A leucine on a helix of the target sits at the heart of this site, ringed by aromatic and aliphatic side chains from an 84-residue minibinder. The target is a restriction endonuclease type IV Mrr domain-containing protein from Candidatus Aenigmatarchaeota archaeon.

Target sequence: MNLSKQFELLVGELYKRKGYRVELNKILRGKSGARHEFDGYCTKGKKVLAFEAKYSYLPISLDDFSRFLMAVDDCKIEEAHMVTNSYFSENILSLALRYRIKLIDGNILRKELIKYNLDSFIAKNDSPFSYFAKIFLDSLDRSKTLSKILIPSNQILHLKLDSIDLTKKLEI

Starting binder: MRFAYSFVYLLAFYYLNGEPEEFWDLFYEMVENEELIKYVIEVLKEFIDFFKDSDNPEDKEILKILEKFLEIFEELLKKLEKKQ

The predicted pose of the binder on its target:
């Protein structure tokens, strides 16, 4: 998928700006002998991190999470992140606590993209989630009630990937 | 309501994985809002229910921390309601 591949490139660039060396579509052999492909394999000094980047119009499925978890375990990955523009169910969040998988949903991803100057890839007109997330976070900071606006966690971050040549824009 | 799941997950994740600056930044953002605290309490009860009765040592550690968070947020809610 063009959008799925473009999303992997964007997440790869995010980790590069965080200071990682990033290898995309990295194949590792697990302890089972099976081969697993990770969307990103990142190194920074002695830190090793693998990520899975899932662009979705739907919440992340348990099947997608479970496949990533099995690959992480089989390849003995110490730090593993699942990144989406969408969101995770409460069941997946609970499992991620148990297995120490970091889950980066659309809300967190938007903050990260802004922090690392990748916000040009966030679509201007699709951002009621972004706008309301900002209002919500500002409300937490100011000791105010949330009675005016609550932002559902199931709102999906819309990215403008289909009109952008990420290879050229990101100089990859 | 659903964003409270992500906040509770992150609070626990930062605590368990030794990310104290991120933990306190999130904690202070969460505790100033009575309505958010109510949602957080309900979400904590759901996470606790998921991990209770497990023999897994990692789940027992998670459960202990979630129960500590529940006590803290319940006390915070009581203080905020008395201020009204």
């Amino acid at each position: 998928m063009n959008l799925s591949k473009q999303f992997e490139l964007l997440v790869g660039e995010l980790y590069k700006r965080k200071g990682y060396r990033v290898e995309l579509n990295k194949i590792l052999r697990g302890k089972s002998g099976a081969r697993h492909e990770f969307d990103g394999y990142c190194t920074k000094g002695k830190k090793v991190l693998a990520f899975e980047a899932k662009y979705s119009y739907l919440p992340i499925s348990l099947d997608d999470f479970s496949r990533f978890l099995m690959a992480v375990d089989d390849c003995k990955i110490e730090e593993a992140h699942m990144v989406t523009n969408s969101y995770f169910s409460e069941n997946i969040l609970s499992l991620a606590l148990r297995y120490r998988i970091k889950l980066i949903d659309g809300n967190i991803l938007r903050k990260e993209l802004i922090k690392y100057n990748l916000d040009s890839f966030i679509a201007k007109n699709d951002s009621p989630f972004s706008y309301f997330a900002k209002i919500f976070l500002d409300s937490l900071d100011r000791s105010k009630t949330l009675s005016k606006i609550l932002i559902p966690s199931n709102q999906i971050l819309h990215l403008k990937l289909d009109s952008i040549d990420l290879t050229k824009k990101l100089e990859i | 309501m659903r964003f409270a799941y992500s906040f509770v997950y992150l609070l626990a994740f930062y605590y368990l994985n030794g990310e104290p600056e991120e933990f306190w930044d999130l904690f202070y953002e969460m505790v100033e809002n009575e309505e958010l605290i109510k949602y957080v309490i309900e979400v904590l009860k759901e996470f606790i229910d998921f991990f209770k009765d497990s023999d897994n040592p990692e789940d027992k550690e998670i459960l202990k921390i979630l129960e500590k968070f529940l006590e803290i947020f319940e006390e915070l809610l009581k203080k905020l309601e008395k201020k009204q």

That leucine is Leu97. The binder's Tyr9 lies against it while hydrogen bonding to the backbone of target Ile101 and Leu103. All structures and mutational effects here come from computation, and none from experiment.

## Variant 1: positions 13, 17 and 79

All told, the variant with Phe13 to Tyr, Asn17 to Tyr and Lys79 to Ile is predicted to bind more strongly than the starting design. On helix 1, Tyr13 keeps the old ring's contacts with target Arg100, Ile101 and Lys102. Asn17 hydrogen bonds to target Arg100, whereas Tyr17 rests against it and bonds to the backbone of target Leu97. On helix 4, Ile79 replaces an unengaged lysine and reaches target Lys160 and Ile164.

The added packing plausibly outweighs losses elsewhere, including binder Glu58's salt bridge to target Arg100, though no single mutation can be credited. All three carry forward.

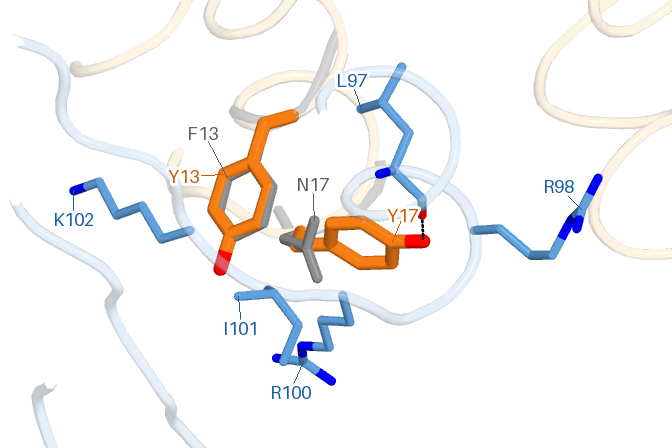
Phe13 to Tyr and Asn17 to Tyr near target Leu97, Arg100 and Lys102, with old side chains gray, new ones orange and target residues blue. Each close-up shows one of several predicted models, with close polar atoms joined by dashes; some don't hold up in repeat predictions, and the text doesn't count them.

## Variant 2: positions 5, 46 and 56

The model says Tyr5 to Leu, Glu46 to Arg and Asn56 to Asp greatly weaken the interface. Beforehand, binder Tyr5 leans on target Glu90, binder Glu46 sits near that like charge, and the loop's Asn56 grazes target Arg98. The variant cannot be placed reliably, so the lost ring is only a suspect.

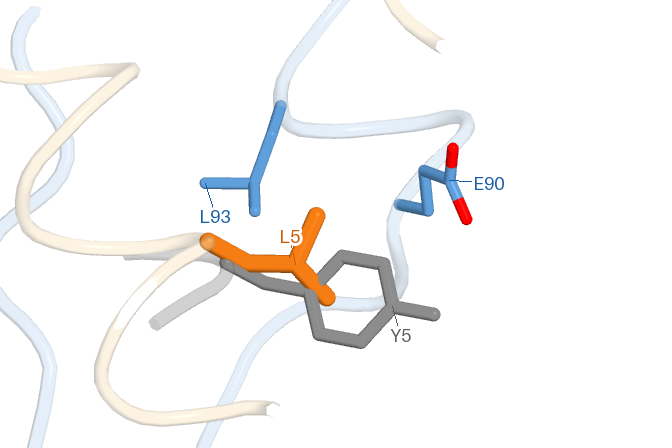
Tyr5 to Leu beside target Glu90 and Leu93.

## Variant 3: positions 47 and 75

By the model's reckoning, Phe47 to Tyr with Glu75 to Ser gives a far weaker binder than the best design so far. The ring on helix 3 still meets target Leu93 and Ser94, but Ser75 gives up packing on target Ile164 and a salt bridge to target Lys169. Those losses, or the cost of burying a hydroxyl, could be responsible.

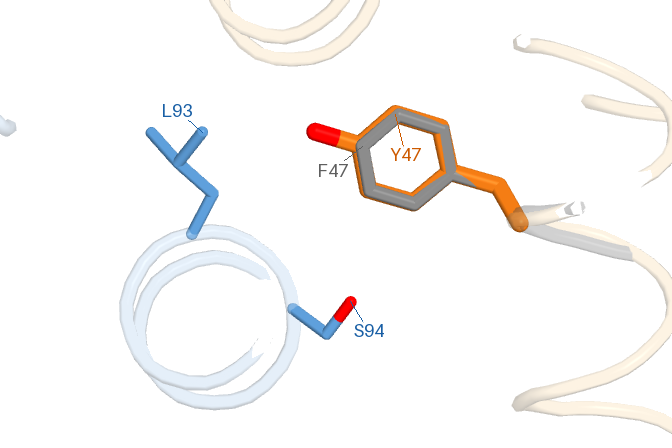
Phe47 to Tyr beside target Leu93 and Ser94.

## Variant 4: positions 32 and 47

With Glu32 to Pro and Phe47 to Gln, the complex is predicted to form far less readily. The original Glu32 touches target Pro152, and Phe47 covers target Leu93 and Ser94. No dependable arrangement emerges afterwards. Proline may disrupt helix 2, and polar glutamine probably suits a leucine neighbour poorly.

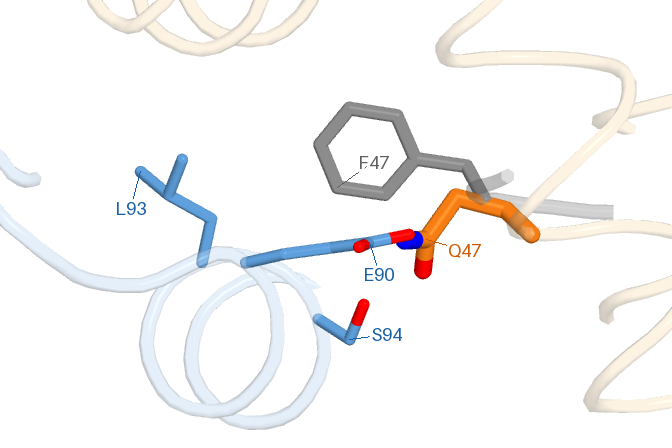
Phe47 to Gln near target Glu90, Leu93 and Ser94.

## Variant 5: positions 2 and 24

Overall, the variant with Arg2 to Phe and Trp24 to Phe is expected to bind much more weakly. Arg2 lies against target Tyr87, while Trp24 on helix 2 spans target Leu166, Leu170 and Ile172. A smaller ring may underfill that hydrophobic patch, but the new contacts are uncertain.

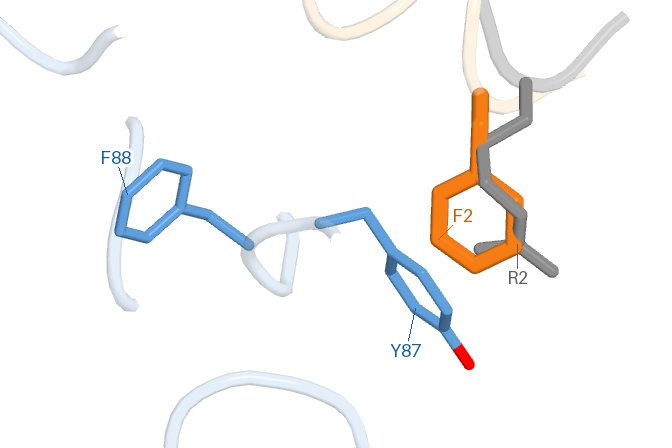
Arg2 to Phe beside target Tyr87 and Phe88.

## Variant 6: positions 28, 68 and 76

The model says Tyr28 to Met, Lys68 to Ile and Leu76 to Phe sharply weaken the interface. Tyr28 and Leu76 converge on target Leu161, and Lys68 pairs with target Glu171. Reshaping the packing while removing a salt bridge may explain why the variant finds no convincing fit.

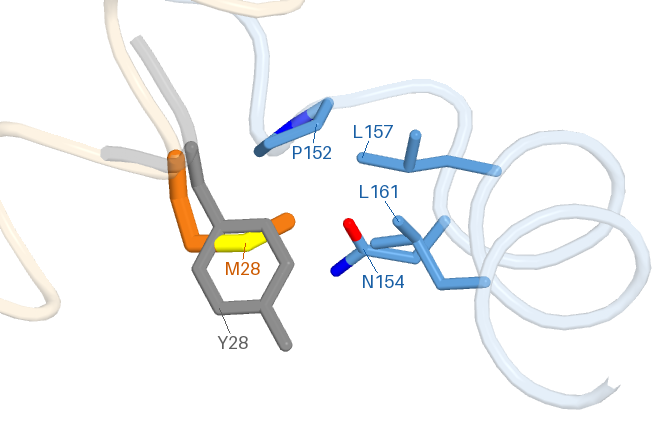
Tyr28 to Met near target Leu157 and Leu161.

## Variant 7: positions 3 and 83

By the model's reckoning, Phe3 to Glu with Lys83 to Leu makes a stronger binder than the best design so far. Phe3 only brushes target Asn107 and Leu146, whereas Glu3 settles against the asparagine. At the end of helix 4, position 83 switches from target Lys160 to Ile156. Pairing polar with polar and replacing a lysine–lysine contact with a hydrophobic one could both help. Both mutations are kept.

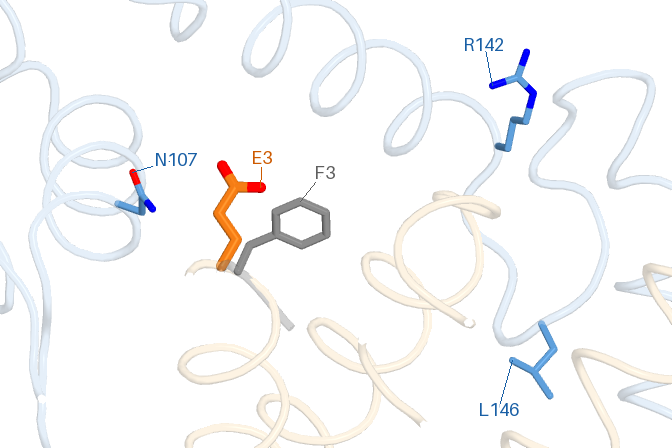
Phe3 to Glu near target Asn107, Arg142 and Leu146.

## Variant 8: positions 46 and 62

With Glu46 to Arg and Ile62 to Thr, the modelled complex forms less readily. Arg46 turns the like-charge approach to target Glu90 into a salt bridge. However, Ile62 on helix 4 packs against target Leu97 and Arg98, and the smaller, polar threonine scarcely reaches the leucine. The lost packing seems to outweigh the new bridge.

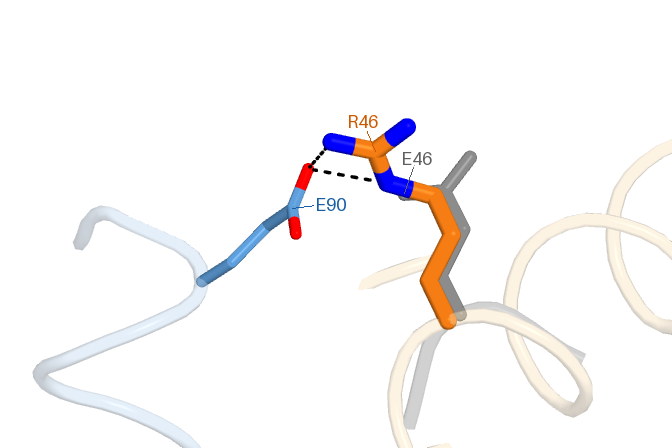
Glu46 to Arg beside target Glu90.

## Variant 9: positions 12 and 17

On balance, the variant with Ala12 to Val and Tyr17 to Thr is predicted to bind more weakly. Val12 keeps alanine's contact with target Leu97, but Thr17 loses both the bond to that residue's backbone and the packing on target Arg100. Threonine is probably too short, although contacts also change elsewhere.

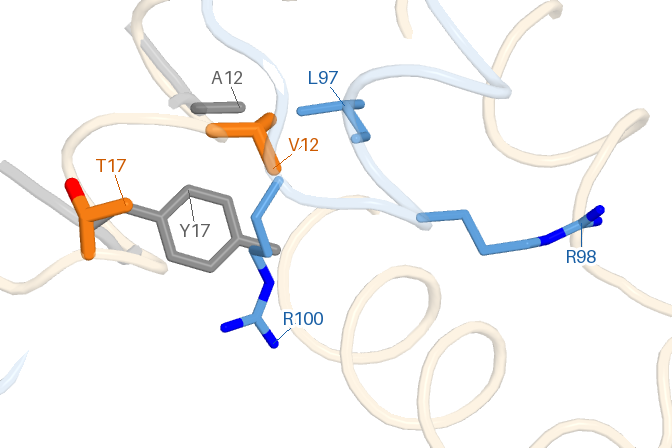
Tyr17 to Thr and Ala12 to Val near target Leu97, Arg98 and Arg100.

## Variant 10: positions 13 and 75

The model says Tyr13 to Gln and Glu75 to Ser severely weaken the interface. They remove the ring lying along target Arg100, Ile101 and Lys102 and the salt bridge to target Lys169, and the binder's placement becomes unreliable. Ser75 also features in variant 3, which casts suspicion on it without isolating it.

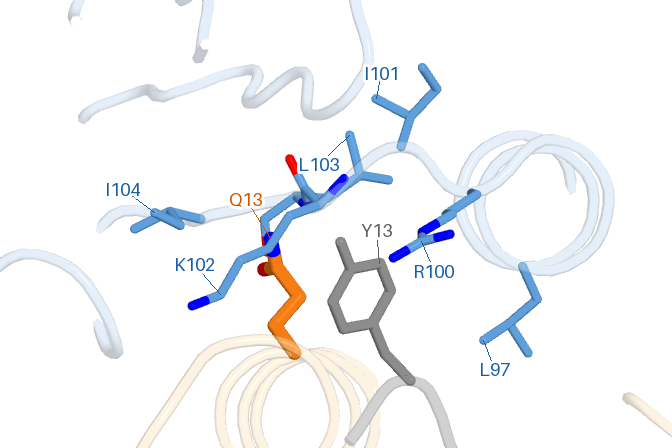
Tyr13 to Gln near target Arg100, Ile101 and Lys102.

## Variant 11: positions 22 and 29

As modelled, Glu22 to Leu with Glu29 to Val yields a much weaker binder than the best design so far. On helix 2, position 22 loses a glancing contact with target Lys102, and position 29 trades a salt bridge to target Lys111 for packing on target Ile149. The binder shifts, gaining contacts with target Phe132 but losing hydrogen bonds to target Asp105 and Lys102. The glutamates may help hold it in register.

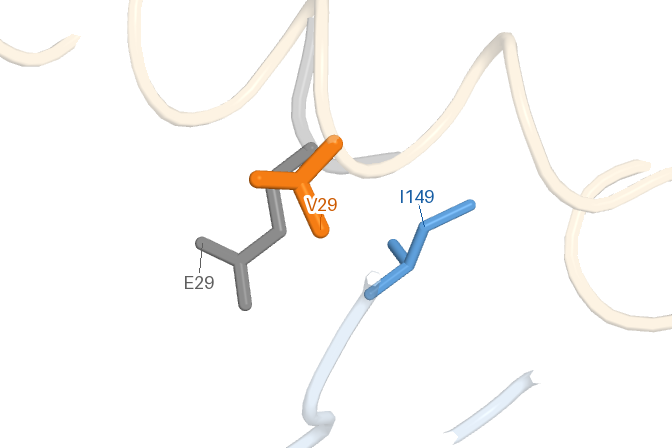
Glu29 to Val beside target Ile149.

## Variant 12: positions 46 and 62

With Glu46 to Arg and Ile62 to Val, the complex is expected to form less readily. Arg46 again bridges to target Glu90, while Val62 keeps target Leu97 but loses target Arg98. Together with variant 8, this suggests that isoleucine's full size matters, although both variants contain Arg46, which could itself be costly.

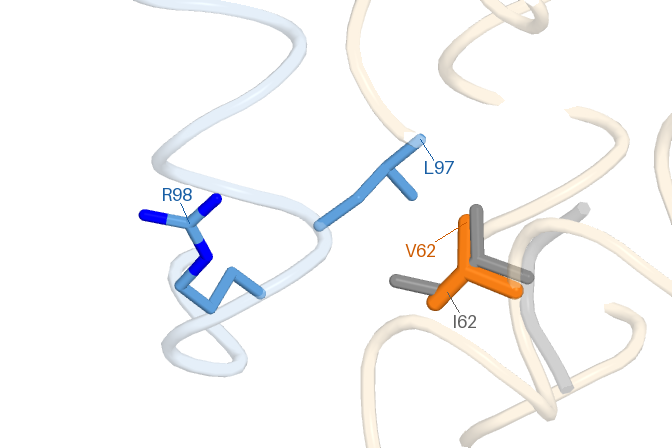
Ile62 to Val beside target Leu97 and Arg98.

## Variant 13: positions 25 and 58

All told, the variant with Asp25 to Glu and Glu58 to Arg is predicted to bind more strongly. Neither old side chain has a steady partner on the target. Now Glu25 just reaches target Lys115, Arg58 lies against target Arg98, and binder Val31 regains contact with target Leu157. Arginines can stack despite their shared charge, which may contribute here. Both mutations carry forward.

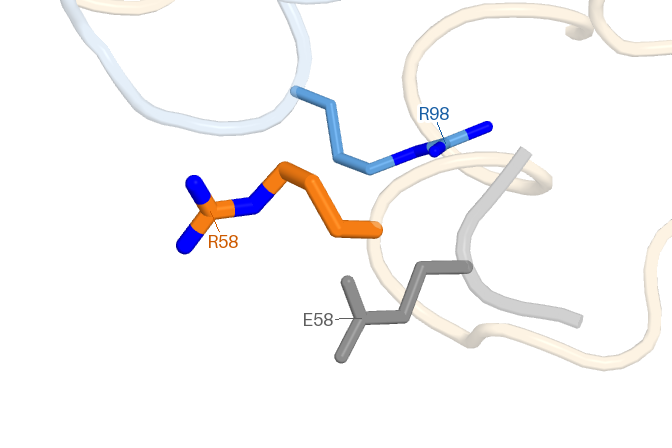
Glu58 to Arg beside target Arg98.

## Variant 14: positions 15, 31 and 76

The model says Tyr15 to Asp, Val31 to Leu and Leu76 to Glu greatly weaken the interface. Tyr15 covers target Leu170 and Ile172 and bonds to that leucine's backbone, while Val31 and Leu76 meet target Leu157 and Leu161, respectively. The new geometry is unresolved, but carboxylates are probably ill suited to this hydrophobic surface.

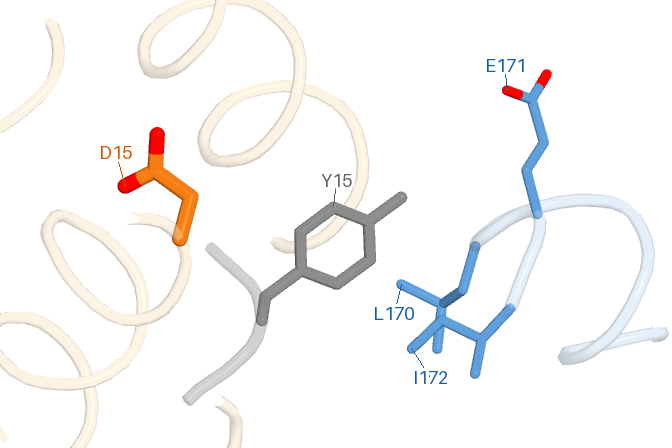
Tyr15 to Asp near target Leu170, Glu171 and Ile172.

## Variant 15: positions 56 and 80

By the model's reckoning, Asn56 to Asp with Leu80 to Arg gives a weaker binder than the best design so far. Position 56 loses its faint touch on target Arg98, position 80 has no steady contact either way, and binder Arg58 gains a hydrogen bond to target Arg98's backbone. These contacts do not explain the decline.

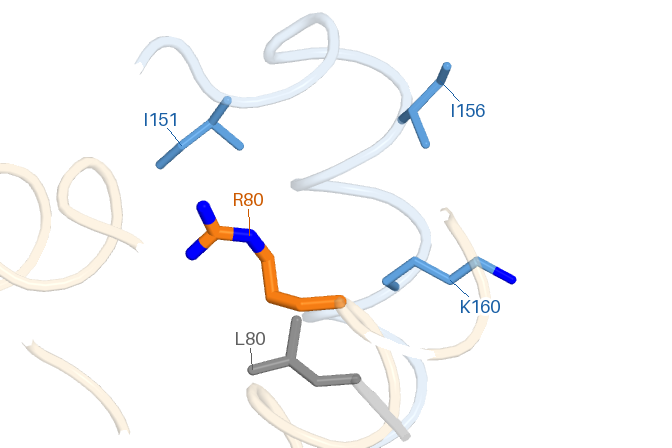
Leu80 to Arg near target Ile151, Ile156 and Lys160.

## What the target wants

The best design overall is variant 13, predicted to bind far better than the start. It carries Phe3 to Glu, Phe13 to Tyr, Asn17 to Tyr, Asp25 to Glu, Glu58 to Arg, Lys79 to Ile and Lys83 to Leu.

Final binder: MREAYSFVYLLAYYYLYGEPEEFWELFYEMVENEELIKYVIEVLKEFIDFFKDSDNPRDKEILKILEKFLEIFEELLKILEKLQ

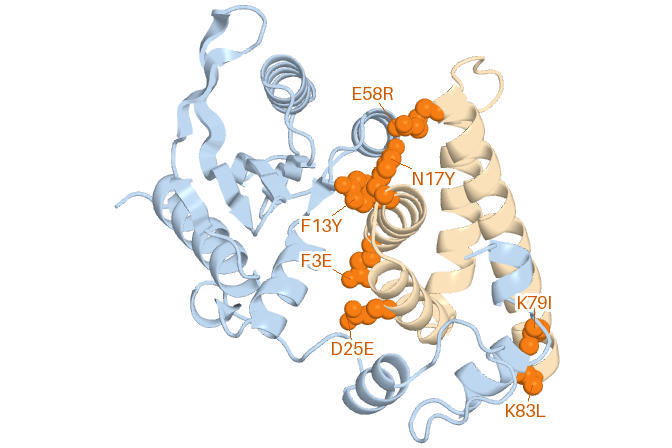
The final complex, with the target pale blue, the binder pale orange and side chains that differ from the start as orange spheres.

The predictions favor covering two hydrophobic patches. Around target Leu93 and Leu97, that means aromatic rings at binder positions 13, 17 and 47 and isoleucine at 62, alongside the untested Tyr9 and Phe51. From target Leu157 to Ile172, it means large aromatics at binder positions 15, 24 and 28 and aliphatic residues at 31, 76 and 79. Tyrosine appears especially useful where it both packs and hydrogen bonds to target backbone, as at 9, 15 and 17.

At the edges, the predictions favor keeping binder Glu29 and Glu75 opposite target Lys111 and Lys169. They argue against shrinking the packing residues, placing acids against the leucines, or sacrificing packing for a salt bridge to target Glu90. Because every variant combines mutations, each positional preference remains an inference.